Biochemist: The target is a DUF3301 domain-containing protein from Sulfuriferula.

Target sequence: MEWGILAIVLVLAWFWLDSMKCNDIAVTAARRAAHLSGVQLLDDTVALDKIRLARDRDVGVGLRRIYRFEFSDTGDNRRGGVVVLHNAKVETVNLGNVWAVTPTTVD

Starting minibinder: PPNPPTGYAKLRAEARAQGPRPAHYQQLEFVKIIIKILKIAIKYLEEKNKKDPSKETELIIKILKIILKIFEKIIAALA

Predicted complex (target, then binder):
């Protein structure tokens, strides 16, 4: 019983730490992609949408995190974008009508 | 001055209210849950250790208290 409690806490702590790192990376990637595309990121709209366990040939098995964010291209609208991370590395940034598919463009 | 356009503040407020909660808020909520679980677990094990003292239980309590302290610092930084 006691060791199970410790194991659960350690898993939760690890998951949180990894999530914190990934959140910072996702916000930075969304901000840079919006800046490069000439649109304005709506601050504090970046949110984790989905987490998947995924395998990548280059970095191996890890967590793929899919973030959604919103931006404005006119100042009067809201549009959605997506950031996909794999093991804390940017895999894809998509602004809908903009081709921003380079995980290492702004490291 | 770097003030955003007037409509920007309204759009940001609407996006926050209508969309999913921001990532930093999701982290804050998760930390609050972890802290609650830690406090419950520590209380349970301390009571058990009072009735039936064990070096194993004391070690686990010590580890949990360290982890709790770390997360309490984190929530203070996020607040």
């Amino acid at each position: 019983m006691e060791w199970g409690i410790l194991a659960i806490v350690l898993v939760l702590a690890w998951f949180w730490l990894d999530s914190m790192k990934c959140n910072d990376i996702a916000v930075t990637a969304a901000r840079r992609a919006a800046h490069l595309s000439g649109v304005q990121l709506l601050d504090d709209t970046v949110a984790l949408d989905k987490i998947r366990l995924a395998r990548d040939r280059d970095v191996g098995v890890g967590l793929r995190r899919i973030y959604r964010f919103e931006f404005s291209d006119t100042g009067d609208n809201r549009r959605g974008g997506v950031v996909v991370l794999h093991n804390a590395k940017v895999e894809t940034v998509n602004l809908g009508n903009v081709w921003a598919v380079t995980p290492t463009t702004v490291d | 001055p770097p003030n955003p356009p007037t409509g920007y503040a309204k759009l940001r407020a609407e996006a926050r209210a209508q969309g999913p909660r921001p990532a930093h808020y999701q982290q804050l909520e998760f930390v609050k849950i972890i802290i609650k679980i830690l406090k419950i677990a520590i209380k349970y094990l301390e009571e058990k250790n009072k009735k039936d003292p064990s070096k194993e239980t004391e070690l686990i309590i010590k580890i949990l208290k360290i982890i709790l302290k770390i997360f309490e610092k984190i929530i203070a930084a996020l607040a």

Structural biologist: All structures and binding changes here come from computational predictions, not laboratory measurements.

Biochemist: The first trial makes L11Y and I60R in the binder. Leu11 rests against the target's Leu42, Asp76, Asn77 and Arg78, and Ile60 against its Glu2 and Trp3. What happens?

Structural biologist: The pair is predicted to impair binding, and no reliable bound arrangement emerges. Tyrosine may be too bulky, or arginine a poor replacement for nonpolar packing. The starting design remains the parent sequence.

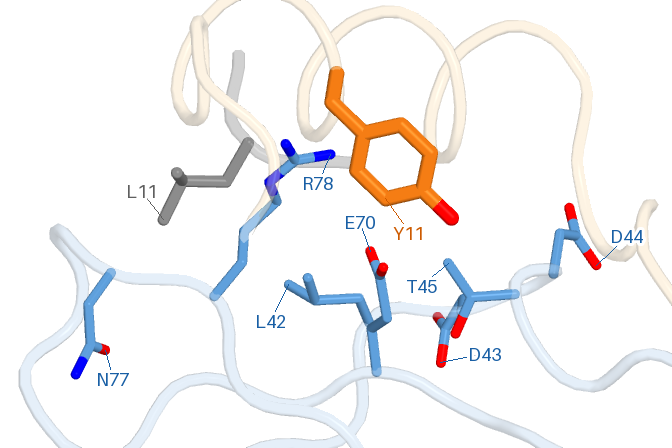
L11Y, overlaid on the parent's pose near target Leu42, Asn77 and Arg78, with the old side chain gray, the new one orange and target residues blue. In every panel, a dashed line is a polar contact in that particular model; a bond that most other predictions lack is treated as absent in the text.

Biochemist: What about Y8M with R21N? Binder Tyr8 contacts the target's Gln40 and Leu42 and hydrogen-bonds to its Asp43, while Arg21 grazes its Ala47.

Structural biologist: Predicted binding holds steady, so neither is kept. Met8 lies against target Gln40, Ser72 and Gly75, perhaps offsetting the lost hydrogen bond, and Asn21 stays peripheral.

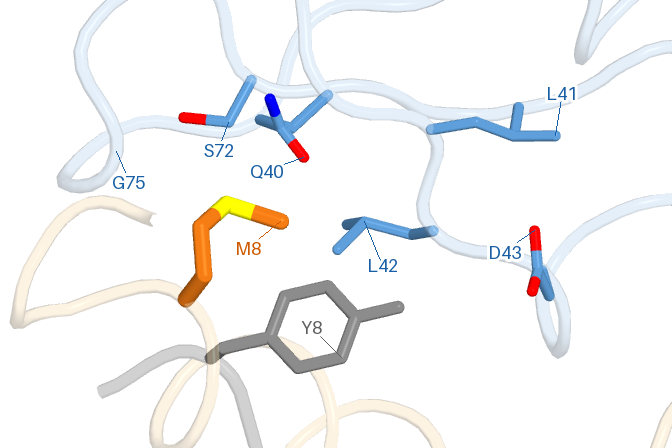
Y8M among target Gln40, Leu42, Asp43, Ser72 and Gly75.

Biochemist: And Q26R with L64M? Binder Gln26 hydrogen-bonds to the backbone of target Leu48, and Leu64 meets target Leu6 and Val9.

Structural biologist: These are predicted to diminish binding. Without a dependable pose, I can only suspect that the backbone bond is disrupted.

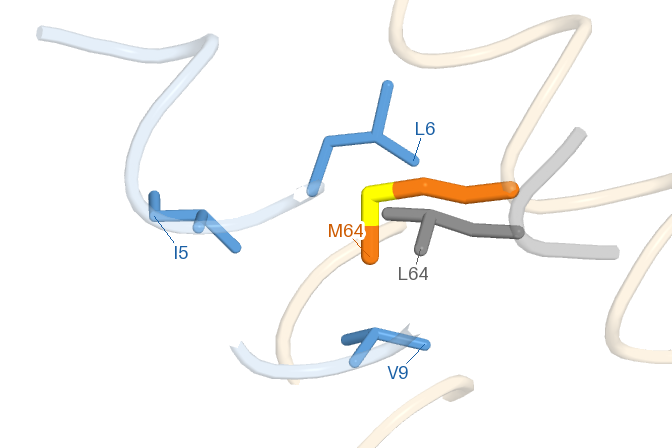
L64M beside target Ile5, Leu6 and Val9.

Biochemist: Y44D and I63M change the binder's second and third helices, where they touch target Ile5 and Leu6, respectively. How do they fare?

Structural biologist: Binding is predicted to stay about the same, and the parent sequence stands. Met63 still reaches target Leu6, while Asp44 makes no lasting contact, suggesting the tyrosine is dispensable.

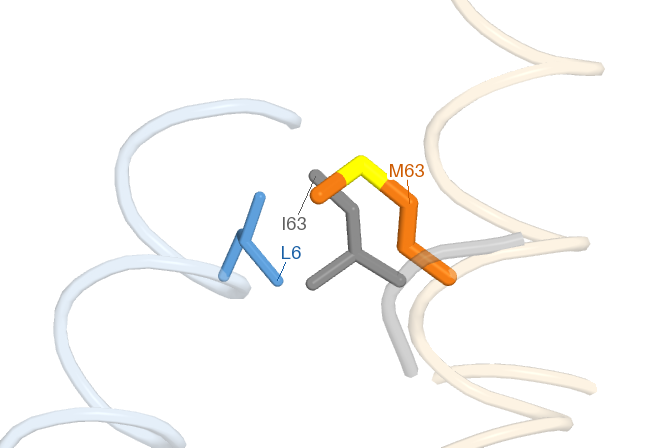
I63M next to target Leu6.

Biochemist: In the binder's first helix, Gln18 and the backbone of Glu14 both hydrogen-bond to target Arg78. What do E14W and Q18E do?

Structural biologist: They leave predicted binding essentially unchanged and are set aside. Trp14 leans on that arginine and Glu18 forms a salt bridge with it, apparently an even trade.

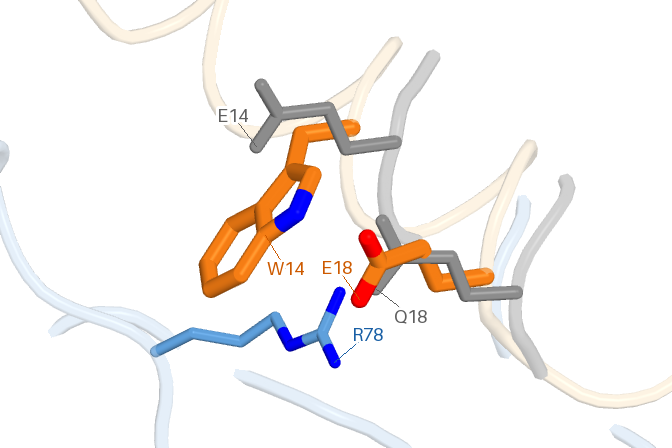
E14W and Q18E around target Arg78.

Biochemist: Next come V31G and I75N. Binder Val31 sits against target Trp16, and Ile75 has no consistent partner.

Structural biologist: Together they are predicted to improve binding, and both enter the parent sequence. Gly31 and Asn75 only brush target Trp16, but binder Gln27 now packs against it and gains a hydrogen bond to its backbone. Binder Arg12 also bonds to the backbone of target Asp43. Removing valine may let the helix settle around the tryptophan, though neither substitution is tested alone.

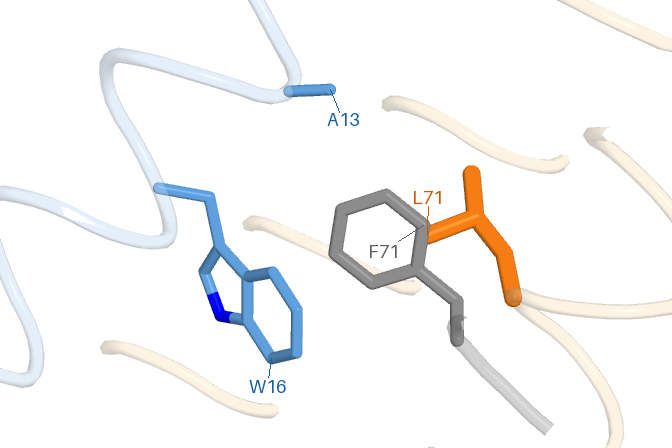
F71L beside target Ala13 and Trp16.



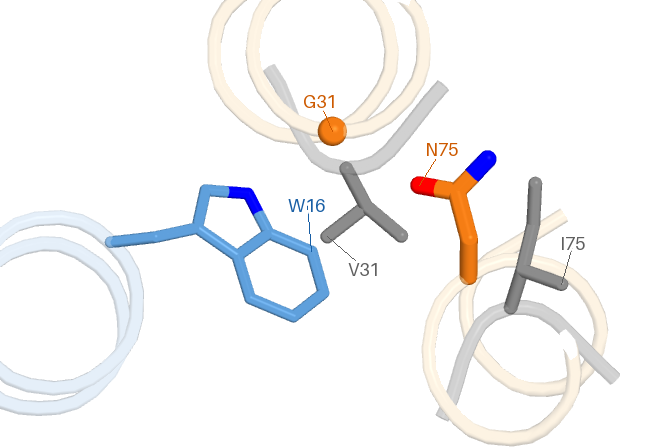
V31G and I75N near target Trp16.

Biochemist: Just before that trial comes Q26I with F71L, made on the starting design. There binder Gln26 bonds to the backbone of target Leu48, and Phe71 covers target Ala13 and Trp16. What is the result?

Structural biologist: That combination is predicted to impair binding and is dropped, with no trustworthy pose. Isoleucine's side chain cannot make glutamine's hydrogen bond, although the smaller Leu71 could also contribute.

Biochemist: On the new parent sequence, what about R12N and F30M? Binder Arg12 engages target Asp43 and forms a salt bridge with Asp44, while Phe30 now only skims target Trp16.

Structural biologist: Little changes in predicted binding, so neither carries forward. Asn12 keeps the backbone bond to target Asp43, and Met30 meets target Phe15 and Trp16. Binder Arg16 takes over the salt bridge, which may compensate.

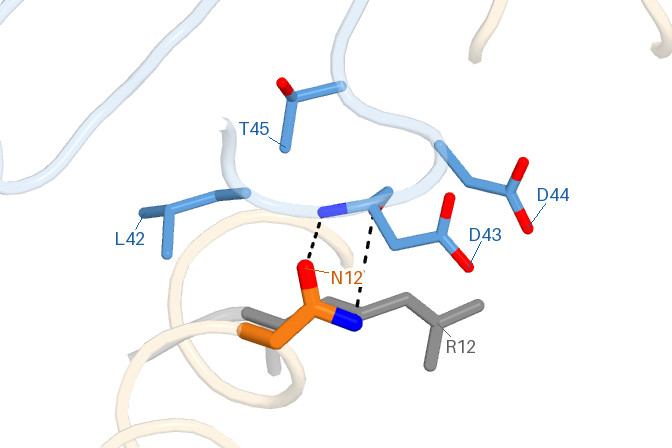
R12N alongside target Leu42, Asp43, Asp44 and Thr45.

Biochemist: How about R16K with F71L? Binder Arg16 lies against target Asp44, and Phe71 against target Ala13 and Trp16.

Structural biologist: This trial is predicted to diminish binding. Leu71 keeps both partners, but Lys16 hardly reaches target Asp44, and binder Tyr8 and Arg12 lose their bonds to the backbone of target Asp43. A loosened first helix may be the cause.

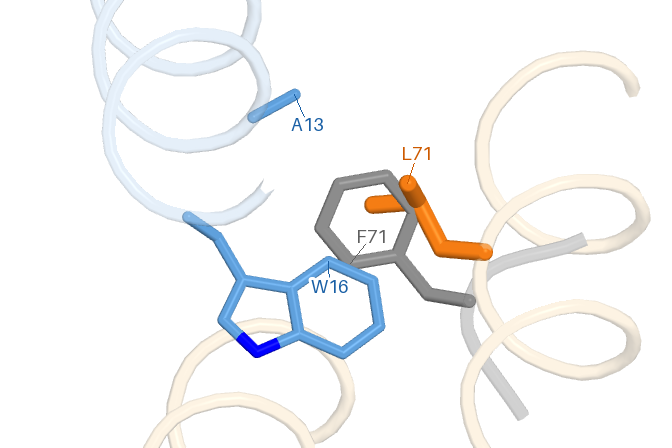
F71L with target Ala13 and Trp16.

Biochemist: Now Q18E accompanies Q27W. Binder Gln18 bonds to target Arg78, while Gln27 nestles among target Trp16, Ser19 and Met20 and hydrogen-bonds to Asn23.

Structural biologist: The substitutions are predicted to impair binding. Glu18 again pairs with target Arg78. Trp27 spreads over more surface but gives up the side-chain bonds to target Asn23 and the Trp16 backbone. Since Q18E is tolerated alongside E14W, those lost bonds are the likelier explanation.

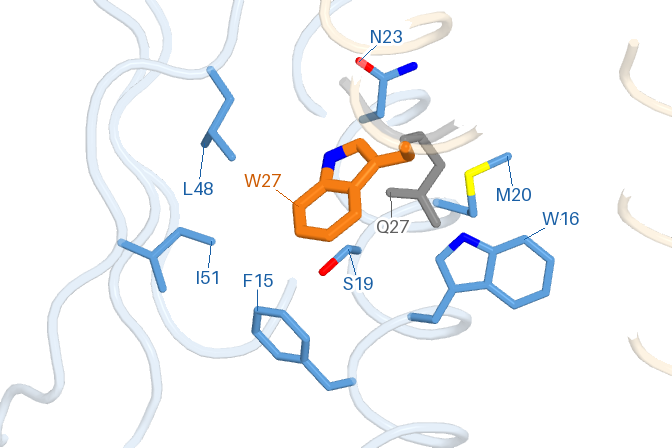
Q27W amid target Phe15, Trp16, Ser19, Met20 and Asn23.

Biochemist: What follows from L45K and K48H? Binder Leu45 touches target Glu2 and Ile5, and Lys48 forms a salt bridge with that glutamate.

Structural biologist: Predicted binding is much the same, and the parent sequence stays. Lys45 supplies the salt bridge as His48 largely lets go, so the charge pairing seems simply to move.

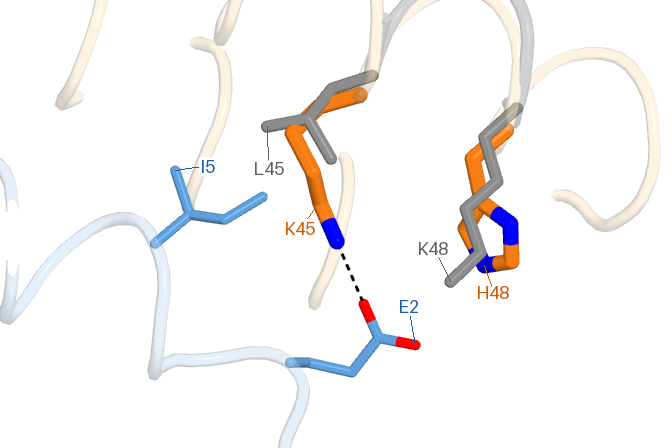
L45K and K48H near target Glu2 and Ile5.

Biochemist: And L11D with L59M? Binder Leu11 occupies its site between target Leu42 and Arg78, while Leu59 grazes target Trp3.

Structural biologist: They are predicted to diminish binding sharply. Neither new residue holds a contact, and binder Tyr8 loses its interactions with target Gln40 and Asp43. Aspartate probably suits this site poorly, removing hydrophobic packing and adding negative charge near target Asp76.

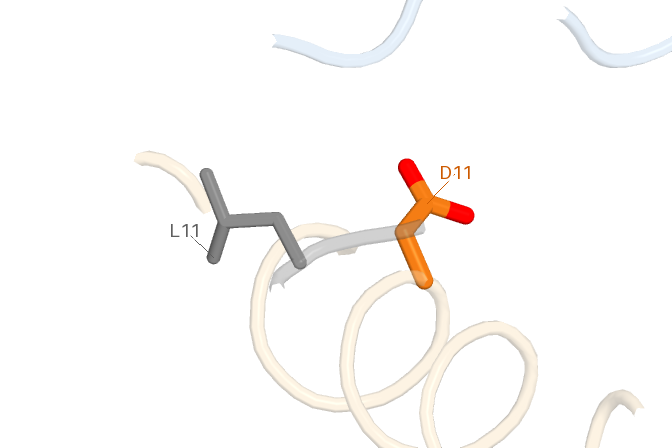
L11D, with the parent binder overlaid on the new pose and no target residue close enough to draw.

Biochemist: Consider Y44V and F71M, replacing the binder's rings against target Ile5 and against target Ala13 and Trp16, respectively.

Structural biologist: These are predicted to boost binding, and both join the parent sequence. Val44 has no stable contact and Met71 retains only target Trp16. However, binder Gln26 and Ile34 gain packing on target Leu48 and Leu12, and binder Thr57 hydrogen-bonds to target Glu2. The pair may let the helices seat better, but shrinking position 71 is unlikely to explain it alone, given the F71L variants.

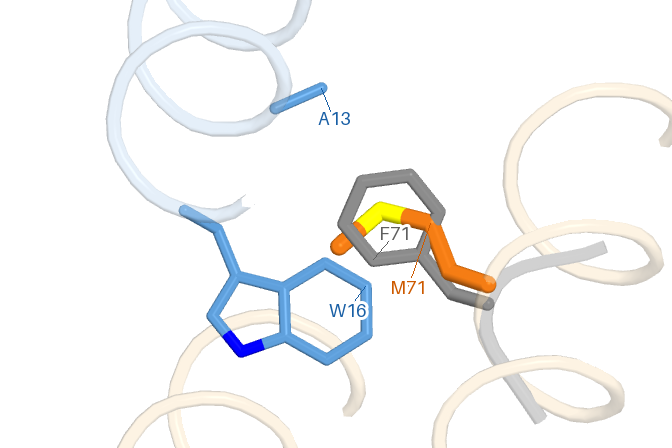
F71M beside target Ala13 and Trp16.

Biochemist: What of Q18V and I60K? Binder Gln18 still bonds to target Arg78, and Ile60 rests on target Glu2 and Trp3.

Structural biologist: The pair is predicted to impair binding. Lys60 adds a salt bridge to target Glu2, but binder Thr57 loses its bond there, and Val18 scarcely reaches target Arg78. The new charge pair may not repay the lost hydrogen bonds.

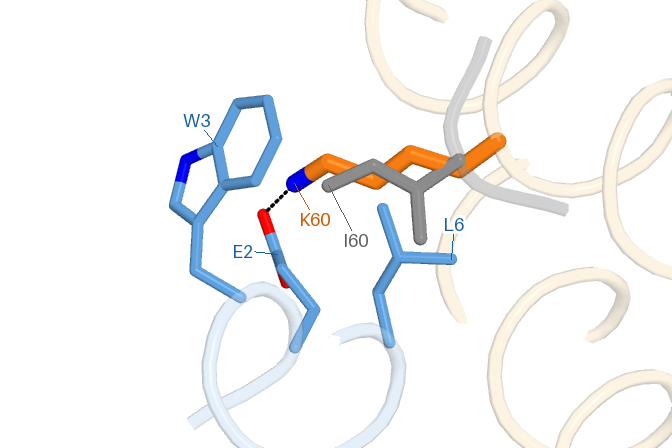
I60K near target Glu2, Trp3 and Leu6.

Biochemist: Binder Ala15 fits against target Glu70, and Pro20, in the following loop, against target Ala47. How do A15W and P20W fare?

Structural biologist: They are predicted to diminish binding. Both tryptophans merely brush target Asp44, and binder Tyr8 and Leu11 lose contacts, suggesting that the bulk displaces the first helix.

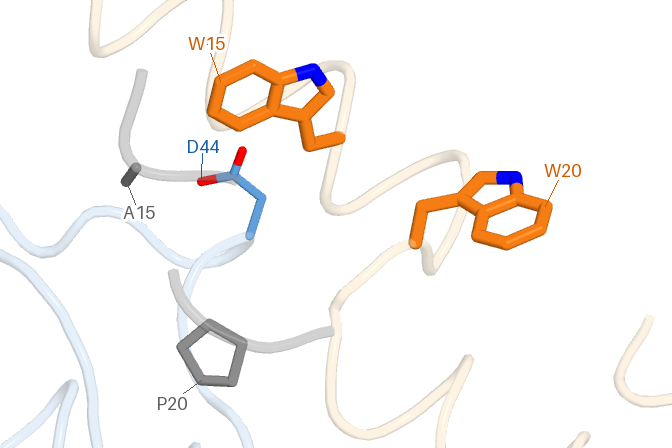
A15W and P20W near target Asp44, with the parent binder overlaid on the new pose.

Biochemist: And L11S with Q26I? Binder Leu11 sits by target Leu42 and Arg78, and Gln26 both packs against and bonds to target Leu48.

Structural biologist: This trial is predicted to impair binding severely. Neither replacement stays in contact, and binder Tyr8 comes away from target Gln40 and Leu42. Two anchors are probably lost at once.

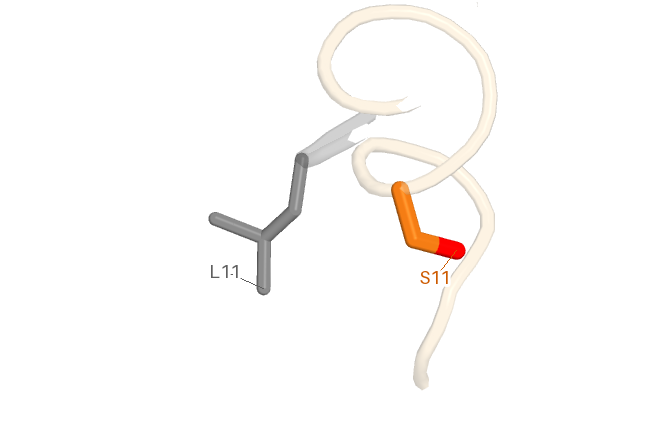
L11S, with the parent binder superimposed on the new pose and no target residue within drawing range.

Biochemist: What about P22N and N75Q? The binder's loop residue Pro22 touches target Asp44, and Asn75 now rests on target Trp16.

Structural biologist: Together they are predicted to diminish binding. Gln75 keeps its contact and Asn22 bonds to the backbone of target Asp44, but binder Tyr8 and Arg12 lose interactions with target Asp43. Proline's rigidity may help position the first helix.

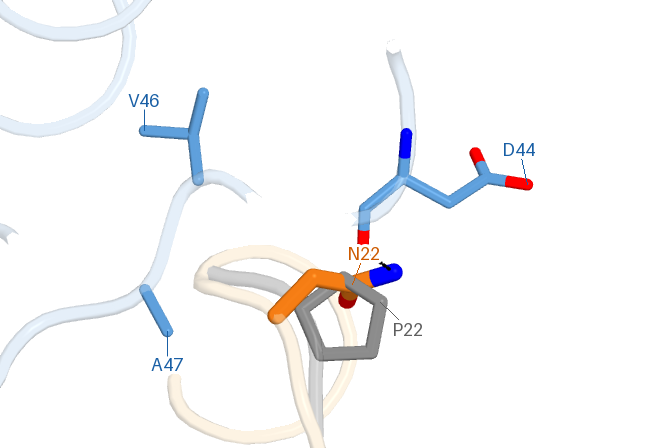
P22N beside target Asp44, Val46 and Ala47.

Biochemist: T6P and R21P both fall in binder loops, where Thr6 grazes target Gly75 and Arg21 grazes target Ala47. What happens?

Structural biologist: They are predicted to improve binding, and both are kept. The prolines touch those residues just as lightly, so contacts don't explain the gain, though stiffer loops might.

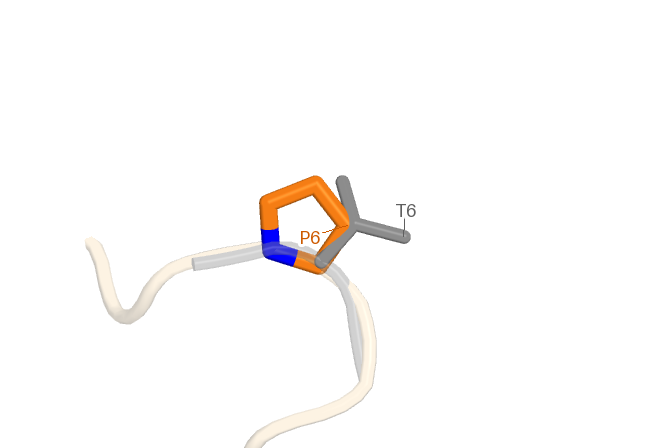
T6P, with no target residue near enough to show.

Biochemist: Which design is best overall?

Structural biologist: The one carrying T6P, R21P, V31G, Y44V, F71M and I75N. These are predicted to boost binding greatly over the start, with a confidently modelled interface.

Its sequence: PPNPPPGYAKLRAEARAQGPPPAHYQQLEFGKIIIKILKIAIKVLEEKNKKDPSKETELIIKILKIILKIMEKINAALA

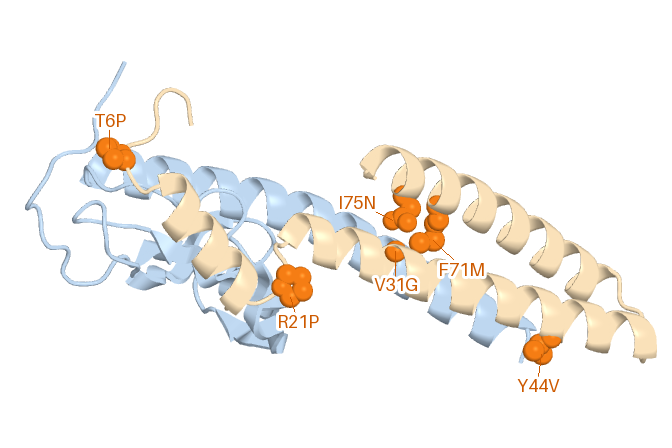
The whole final complex, with the target pale blue, the binder pale orange and side chains that differ from the start as orange spheres.

Biochemist: So what does this target want from a binder?

Structural biologist: The predictions favor leucine at binder position 11, against target Leu42 and Arg78, with binder Tyr8 and Arg12 bonding to target Asp43. They favor glutamines at 26 and 27 for hydrogen bonds to the target's backbone and Asn23. Nonpolar binder residues, including Ile34, Ile60, Leu64 and Met71, line the target's helix, with a lysine near its Glu2. Glycine at 31 and loop prolines at 6, 21 and 22 also suit the modelled fit.

Because substitutions come in pairs, individual blame is uncertain. Still, the predictions argue against polar or larger residues at 11, replacing either of those glutamines, tryptophans at 15 and 20, positive charge at 60 and leucine at 71.